User: The target is a polymerase nucleotidyl transferase domain-containing protein from Candidatus Doudnabacteria, possibly just one domain: MLTLEEIKKRAIPILKKNDVEFAGIFGSYARGEAGPDSDVDLIVRFGKSANEKSLLDIIHLENELTDAFGTKTDLATEDELHPMIKPQVEKDLVPIYGKR

The starting binder is this nanobody: QVQLVESGGGLVQAGGSLRLSCAASGRTISTYNMGWFRQAPGKEREFVAAISRRFLSTYYADSVKGRFTISRDNAKNTVYLQMNSLKPEDTAVYYCAAGSSSVYRLIAGIGIDYWGQGTQVTVSS

Predicted structure:
Amino acid sequence: MLTLEEIKKRAIPILKKNDVEFAGIFGSYARGEAGPDSDVDLIVRFGKSANEKSLLDIIHLENELTDAFGTKTDLATEDELHPMIKPQVEKDLVPIYGKR
Amino acid sequence: QVQLVESGGGLVQAGGSLRLSCAASGRTISTYNMGWFRQAPGKEREFVAAISRRFLSTYYADSVKGRFTISRDNAKNTVYLQMNSLKPEDTAVYYCAAGSSSVYRLIAGIGIDYWGQGTQVTVSS
Repeated sequence: MLTLEEIKKRAIPILKKNDVEFAGIFGSYARGEAGPDSDVDLIVRFGKSANEKSLLDIIHLENELTDAFGTKTDLATEDELHPMIKPQVEKDLVPIYGKR
Repeated sequence: QVQLVESGGGLVQAGGSLRLSCAASGRTISTYNMGWFRQAPGKEREFVAAISRRFLSTYYADSVKGRFTISRDNAKNTVYLQMNSLKPEDTAVYYCAAGSSSVYRLIAGIGIDYWGQGTQVTVSS
């Protein structure tokens, strides 16, 4: 099981390469409840290239993060979050990269 | 092992509505991204709609945006597709899909763990 610090360390070069402007951890890792089989839940916002990201680009980013963490990475972009979930995400989110 | 069974298909006049249901058994769908695909005669299976497991994010093919709504009820272990303003072009067999990987892979038609048997929707002009 990775620590939050190890997740940040492994994620940052991948996030920079993919034009991510902000990223935060949500879910069990953010709540300190992660076990050995827990997925890493990441919420990202892309920078200037956001309108140019294809479905395959997002899948590739997920794959790179999964490979780096050694566990499934569940990715969502900020603008895809359902309004009903947003308050919980804002409460629980742990920033790991960039400025909110 | 998950089994997916679609229902609610049928014959409807253009402009009408149908609601498809996808009942899951074996495991709870709470850990799955869920989606609907369709296949018309002589065409490849195409993505229709998806709903993510964690964020309740919904995704739609451009051809159905504003007319179709996907929803899920984890307590009933069921996914729904509300289809309004139906057109003859919507005629197809509709398949429910479940994927445990990512919703983006499901949308791309890959990383799907389970498929339903399909339900026929026919829209007459």

Where do they meet?

Reply: The binder's CDR2 covers target Phe26, Ile43, Ala76 and Leu81, beside acidic Asp39, Asp41, Asp74 and Glu80. CDR3 lies against the target helix bearing Leu55, Ile58, Ile59 and Glu62. Numbering is sequential along each chain, not by an antibody scheme. All structures and binding effects here are computed, not measured.

User: Would the binder mutations Tyr59His and Gly99Ser tighten or loosen the grip?

Reply: Tighten it, by prediction, so this pair becomes the incumbent, the best design so far. His59 in CDR2 still rests against target Glu80, though the hydrogen bonds to it from Tyr59 and binder Ser57 disappear. Position 99 has no steady contact either way. These contacts don't explain the gain.

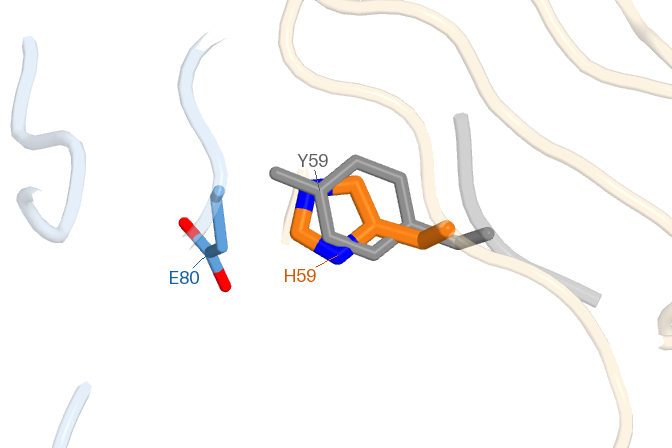
Tyr59His beside Glu80, with the old side chain gray, the new one orange and target residues blue. Dashes in these pictures mark polar contacts in a single prediction; the text counts only contacts that most of the models share.

User: Is His59Tyr with Ser101Gly expected to increase affinity?

Reply: No; a decrease is expected. Tyr59 recovers its hydrogen bond to target Glu80, while CDR3 position 101 only grazes target Lys72 before and after. Glycine may make the loop floppier, but either mutation could be responsible.

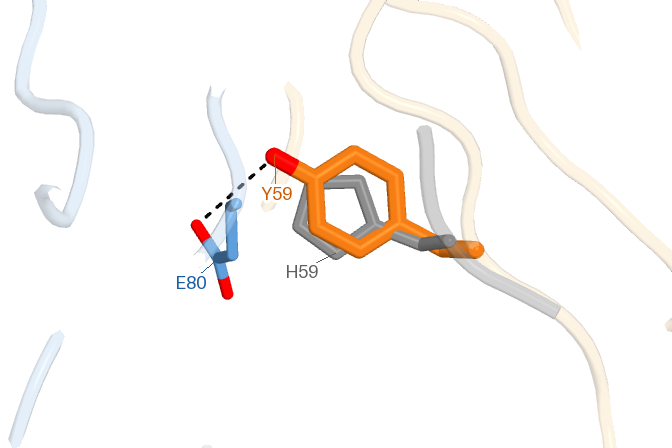
His59Tyr beside target Glu80.

User: Is Ser57Thr an upgrade or a downgrade?

Reply: Neither; a predicted sideways move, so Ser57 stays. Threonine keeps this CDR2 contact with target Glu80 and also reaches Leu81. The extra methyl seems to fit without adding much.

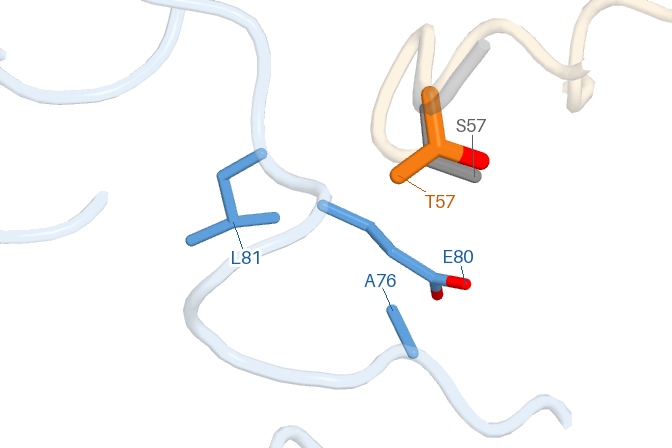
Ser57Thr with target Ala76, Glu80 and Leu81.

User: Say whether Phe55Thr with His59Tyr hurts or helps binding.

Reply: It hurts badly in the prediction. Binder Phe55 lies against target Phe26, Ile43, Asp74, Ala76 and Leu81; threonine keeps only Phe26 and Leu81. Tyr59 and Ser57 regain their hydrogen bonds to Glu80, which apparently cannot make up for an underfilled hydrophobic patch.

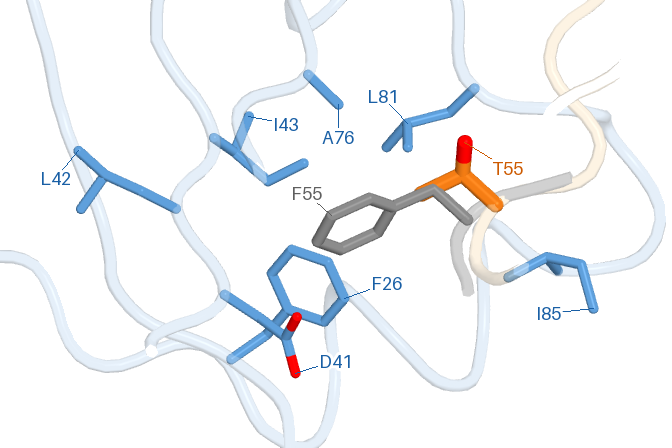
Phe55Thr amid target Phe26, Ile43, Ala76 and Leu81.

User: Would Ser102Tyr tighten or loosen the grip?

Reply: Loosen it greatly, the prediction says. Ser102 in CDR3 hydrogen-bonds to target Glu62, and with tyrosine no reliable binding arrangement emerges. The spot probably has room for a small hydroxyl side chain but not a ring.

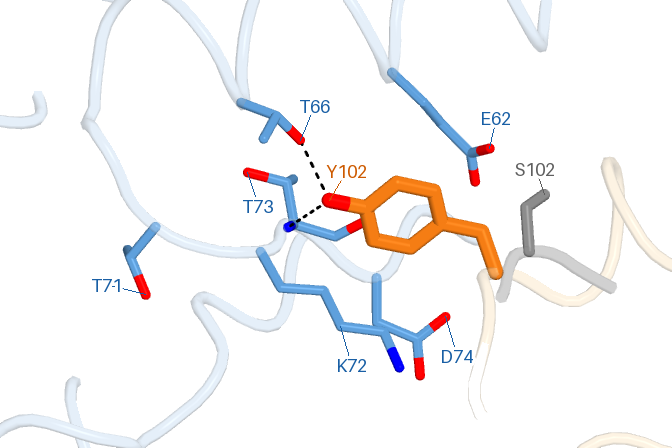
Ser102Tyr near target Glu62, Lys72 and Asp74.

User: Is Ile107Phe expected to increase affinity?

Reply: No; a decrease is expected. Both side chains lean from CDR3 onto target Leu55, so the larger ring finds no new partner. It may fit awkwardly, though the contacts show no clear cause.

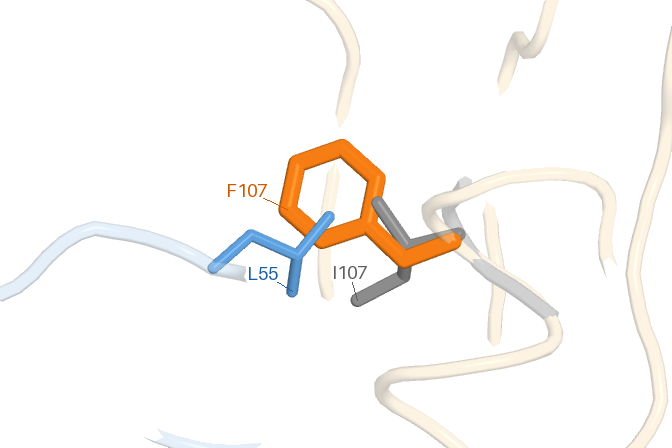
Ile107Phe against target Leu55.

User: Is Tyr104Ile with Ile107Val an upgrade or a downgrade?

Reply: A large predicted downgrade. Tyr104 in CDR3 spans target Leu55, Ile58, Ile59, Leu75 and Glu80, hydrogen-bonding to the last. Isoleucine keeps the helix contacts but loses Leu75 and Glu80. Val107 still meets Leu55, and binder Arg105 gains a hydrogen bond to target Asn63. The shorter reach at 104 is the likelier cause.

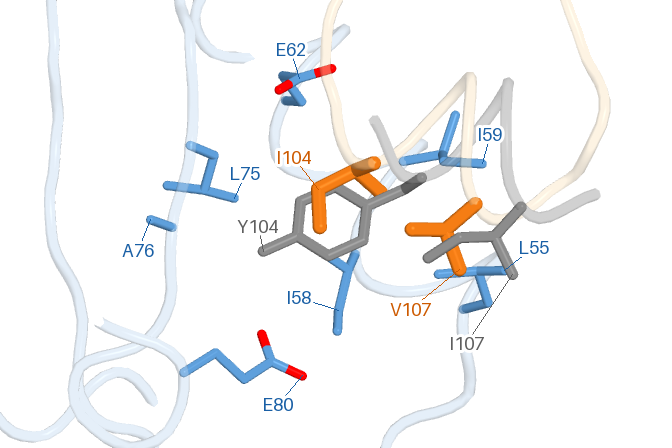
Tyr104Ile and Ile107Val with target Leu55, Ile58, Ile59, Leu75 and Glu80.

User: Say whether Ser57Lys with Ala108Phe hurts or helps.

Reply: It is predicted to hurt severely. In the incumbent, Ser57 sits against target Glu80 and Ala108 in CDR3 brushes target Leu55. The variant cannot be placed with confidence. Crowding at either position is plausible, even though lysine complements glutamate's charge.

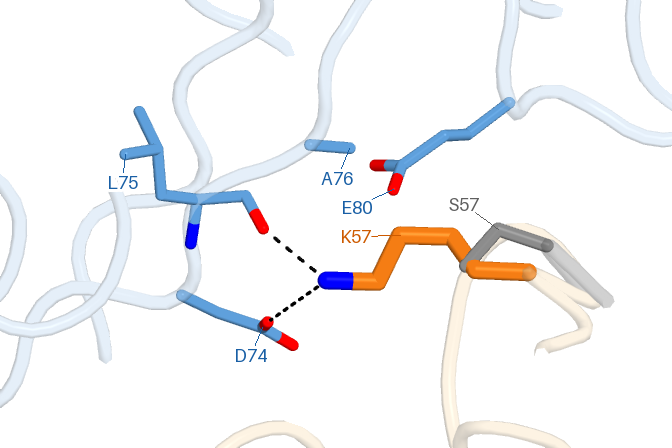
Ser57Lys near target Asp74, Leu75, Ala76 and Glu80.

User: Would Phe55Thr with Ser57Arg tighten or loosen the grip?

Reply: Loosen it sharply, as modelled. Thr55 retains only target Leu81 from phenylalanine's patch. Arg57 touches Glu80 as serine does, without forming a salt bridge. Lost hydrophobic cover again looks costly, though Thr55 is not tested alone.

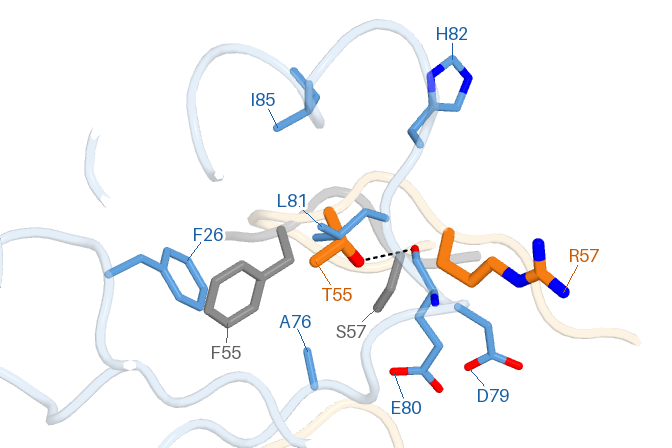
Phe55Thr and Ser57Arg with target Phe26, Ala76, Glu80 and Leu81.

User: Is Tyr104Phe with Ala108Leu expected to increase affinity?

Reply: No; no real change is expected, and the incumbent stands. Phe104 keeps target Leu55, Ile58, Ile59 and Leu75, adds Glu62, and loses Glu80 with its hydrogen bond. Leu108 settles onto Leu55. The ring seems to matter more than the hydroxyl, unless leucine masks a loss.

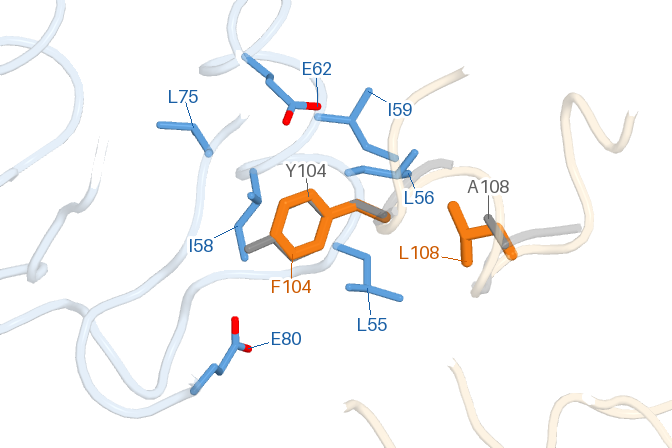
Tyr104Phe and Ala108Leu with target Leu55, Ile58, Ile59, Glu62 and Leu75.

User: Is Phe55Arg an upgrade or a downgrade?

Reply: A steep predicted downgrade. The binder shifts to a different pose, where Arg55 abandons phenylalanine's contacts and merely skims target Ser38. Despite the acids nearby, this largely hydrophobic patch seems to reject a charge.

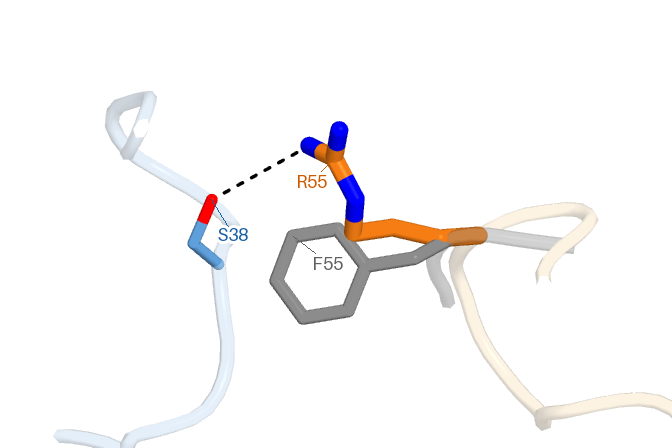
Phe55Arg near target Ser38, with the old binder laid onto the new pose.

User: Say whether Arg105Val hurts or helps.

Reply: It helps in the prediction and becomes the incumbent. Both residues lie against target Ile59, which plausibly prefers a compact nonpolar neighbor to a long charged one. CDR2 also rearranges, which may contribute: binder Leu56 gains target Phe26 and Ala76, while Phe55 leaves Phe26 and Ile43. Binder Arg53 meets target Lys72, and Arg54 no longer nestles against Asp41.

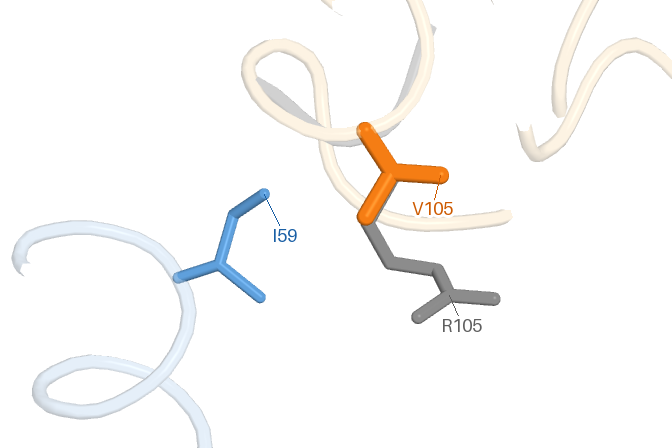
Arg105Val against target Ile59.

User: Would Leu56Gly with His59Tyr tighten or loosen the grip?

Reply: A much looser grip is predicted. Binder Leu56 now covers target Phe26, Ile43, Ala76 and Leu81 and makes a backbone hydrogen bond with His82; glycine only grazes His82 and Ile85. Phe55 returns to Phe26 and Ile43, but binder Thr58 loses its backbone bond to Glu80. Histidine and tyrosine at 59 both hydrogen-bond to Glu80 here, so suspicion falls mainly on glycine.

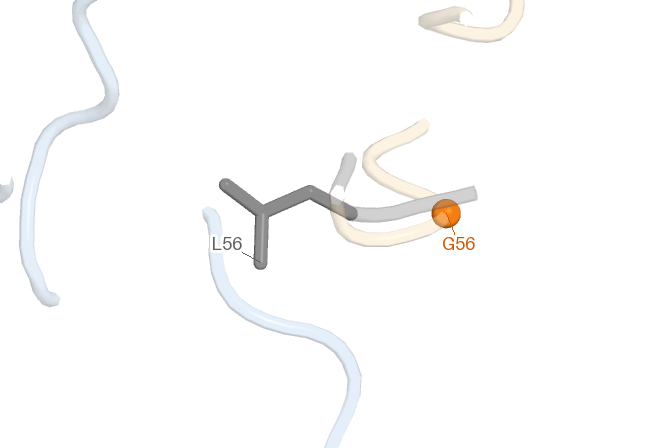
Leu56Gly, with the old binder laid onto the new pose and no target residue close enough to draw.

User: Is His59Tyr with Val105Lys expected to increase affinity?

Reply: No; a decrease is expected. Tyr59 keeps the Glu80 contacts, and Lys105 keeps target Ile59 while adding a hydrogen bond to Asn63. Phe55 again replaces Leu56 on target Phe26. The result fits a dislike of long cations at 105, though tyrosine may share the blame.

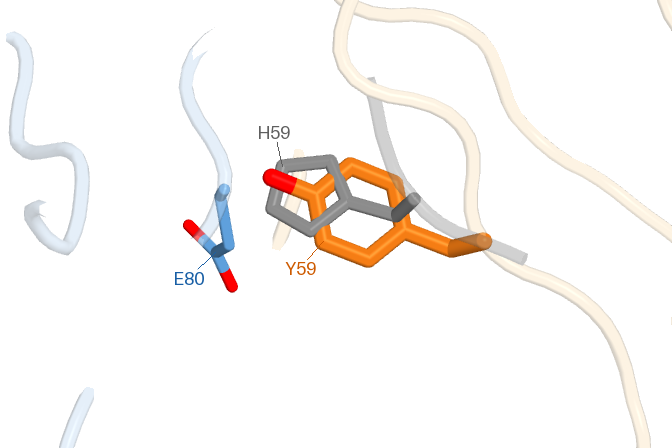
His59Tyr next to target Glu80.

User: Is Phe55Ile with Ile107Thr an upgrade or a downgrade?

Reply: A predicted upgrade, and the new incumbent. Phe55 rests only on target Met84 by now, whereas Ile55 lies against Phe26, Asp41, Ile43 and Ala76, with Leu56 yielding Phe26 and Ala76. Thr107 nearly lets go of target Leu55. Binder Arg54 regains packing with Asp41, and Tyr104 with Glu80. Isoleucine may fit the patch better, but neither mutation is isolated.

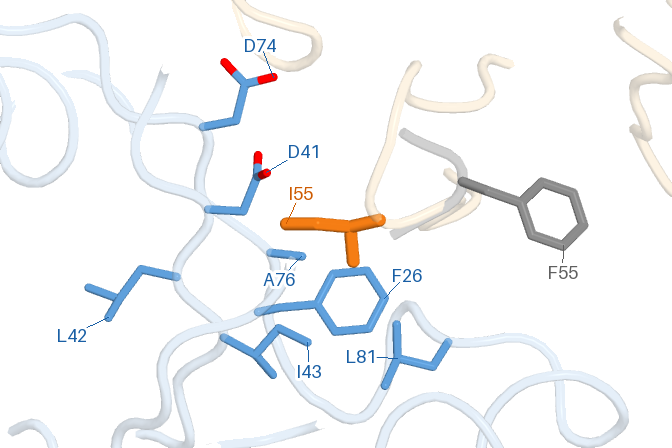
Phe55Ile amid target Phe26, Asp41, Ile43 and Ala76.

User: Say whether Thr58Ser with Tyr104Arg hurts or helps.

Reply: It hurts heavily in the prediction, leaving no trustworthy pose. In the incumbent, Thr58 in CDR2 bonds backbone to backbone with target Glu80, and Tyr104 lies between the helix and Leu75. Serine could keep a backbone bond, so a charge among hydrophobic residues is the likelier problem.

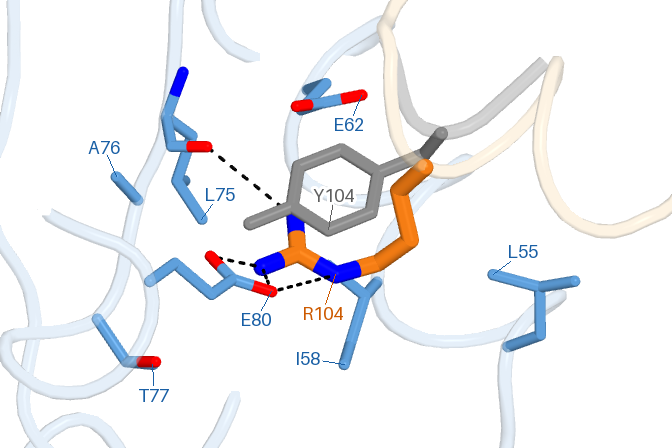
Tyr104Arg with target Leu55, Ile58, Glu62, Leu75 and Glu80.

User: Which design comes out best overall?

Reply: The one carrying Phe55Ile, Tyr59His, Gly99Ser, Arg105Val and Ile107Thr. It has a confidently modelled interface and is predicted to bind far better than the start: QVQLVESGGGLVQAGGSLRLSCAASGRTISTYNMGWFRQAPGKEREFVAAISRRILSTHYADSVKGRFTISRDNAKNTVYLQMNSLKPEDTAVYYCAASSSSVYVLTAGIGIDYWGQGTQVTVSS

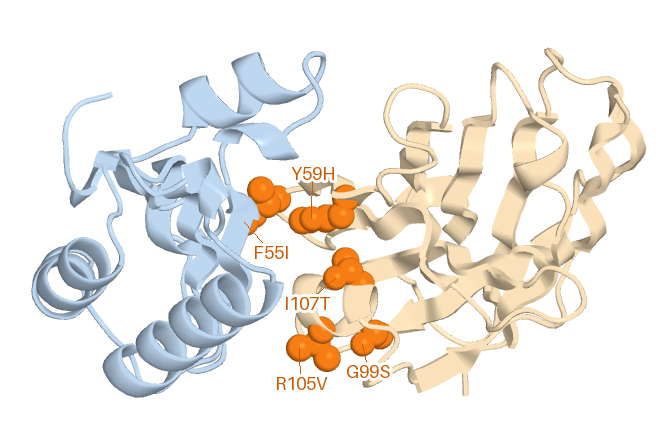
The final complex, with the target pale blue, the binder pale orange and side chains that differ from the start as orange spheres.

User: What does this target want from a binder?

Reply: The predictions favor two hydrophobic anchors: a sizeable nonpolar residue at binder position 55, such as isoleucine, over target Phe26, Ile43 and Ala76, and an aromatic ring at 104 against target Leu55, Ile58, Ile59 and Leu75. They also favor valine at 105 on target Ile59, and retaining Leu56.

Around these, binder Arg53 and Arg54, never varied, form salt bridges with the target's aspartates, although Arg53 sits near like-charged Lys72. Small Ser102 bonds to target Glu62. Target Glu80 is met by Thr58's backbone, serine or threonine at 57, and His59, whose advantage over tyrosine is never tested alone.

The predictions argue against arginine at 55 and rings at 102 or 107. From paired mutations, they also caution against threonine at 55, glycine at 56, long cations at 57, and isoleucine or arginine at 104. They give little reason to trade hydrophobic fit for an extra hydrogen bond.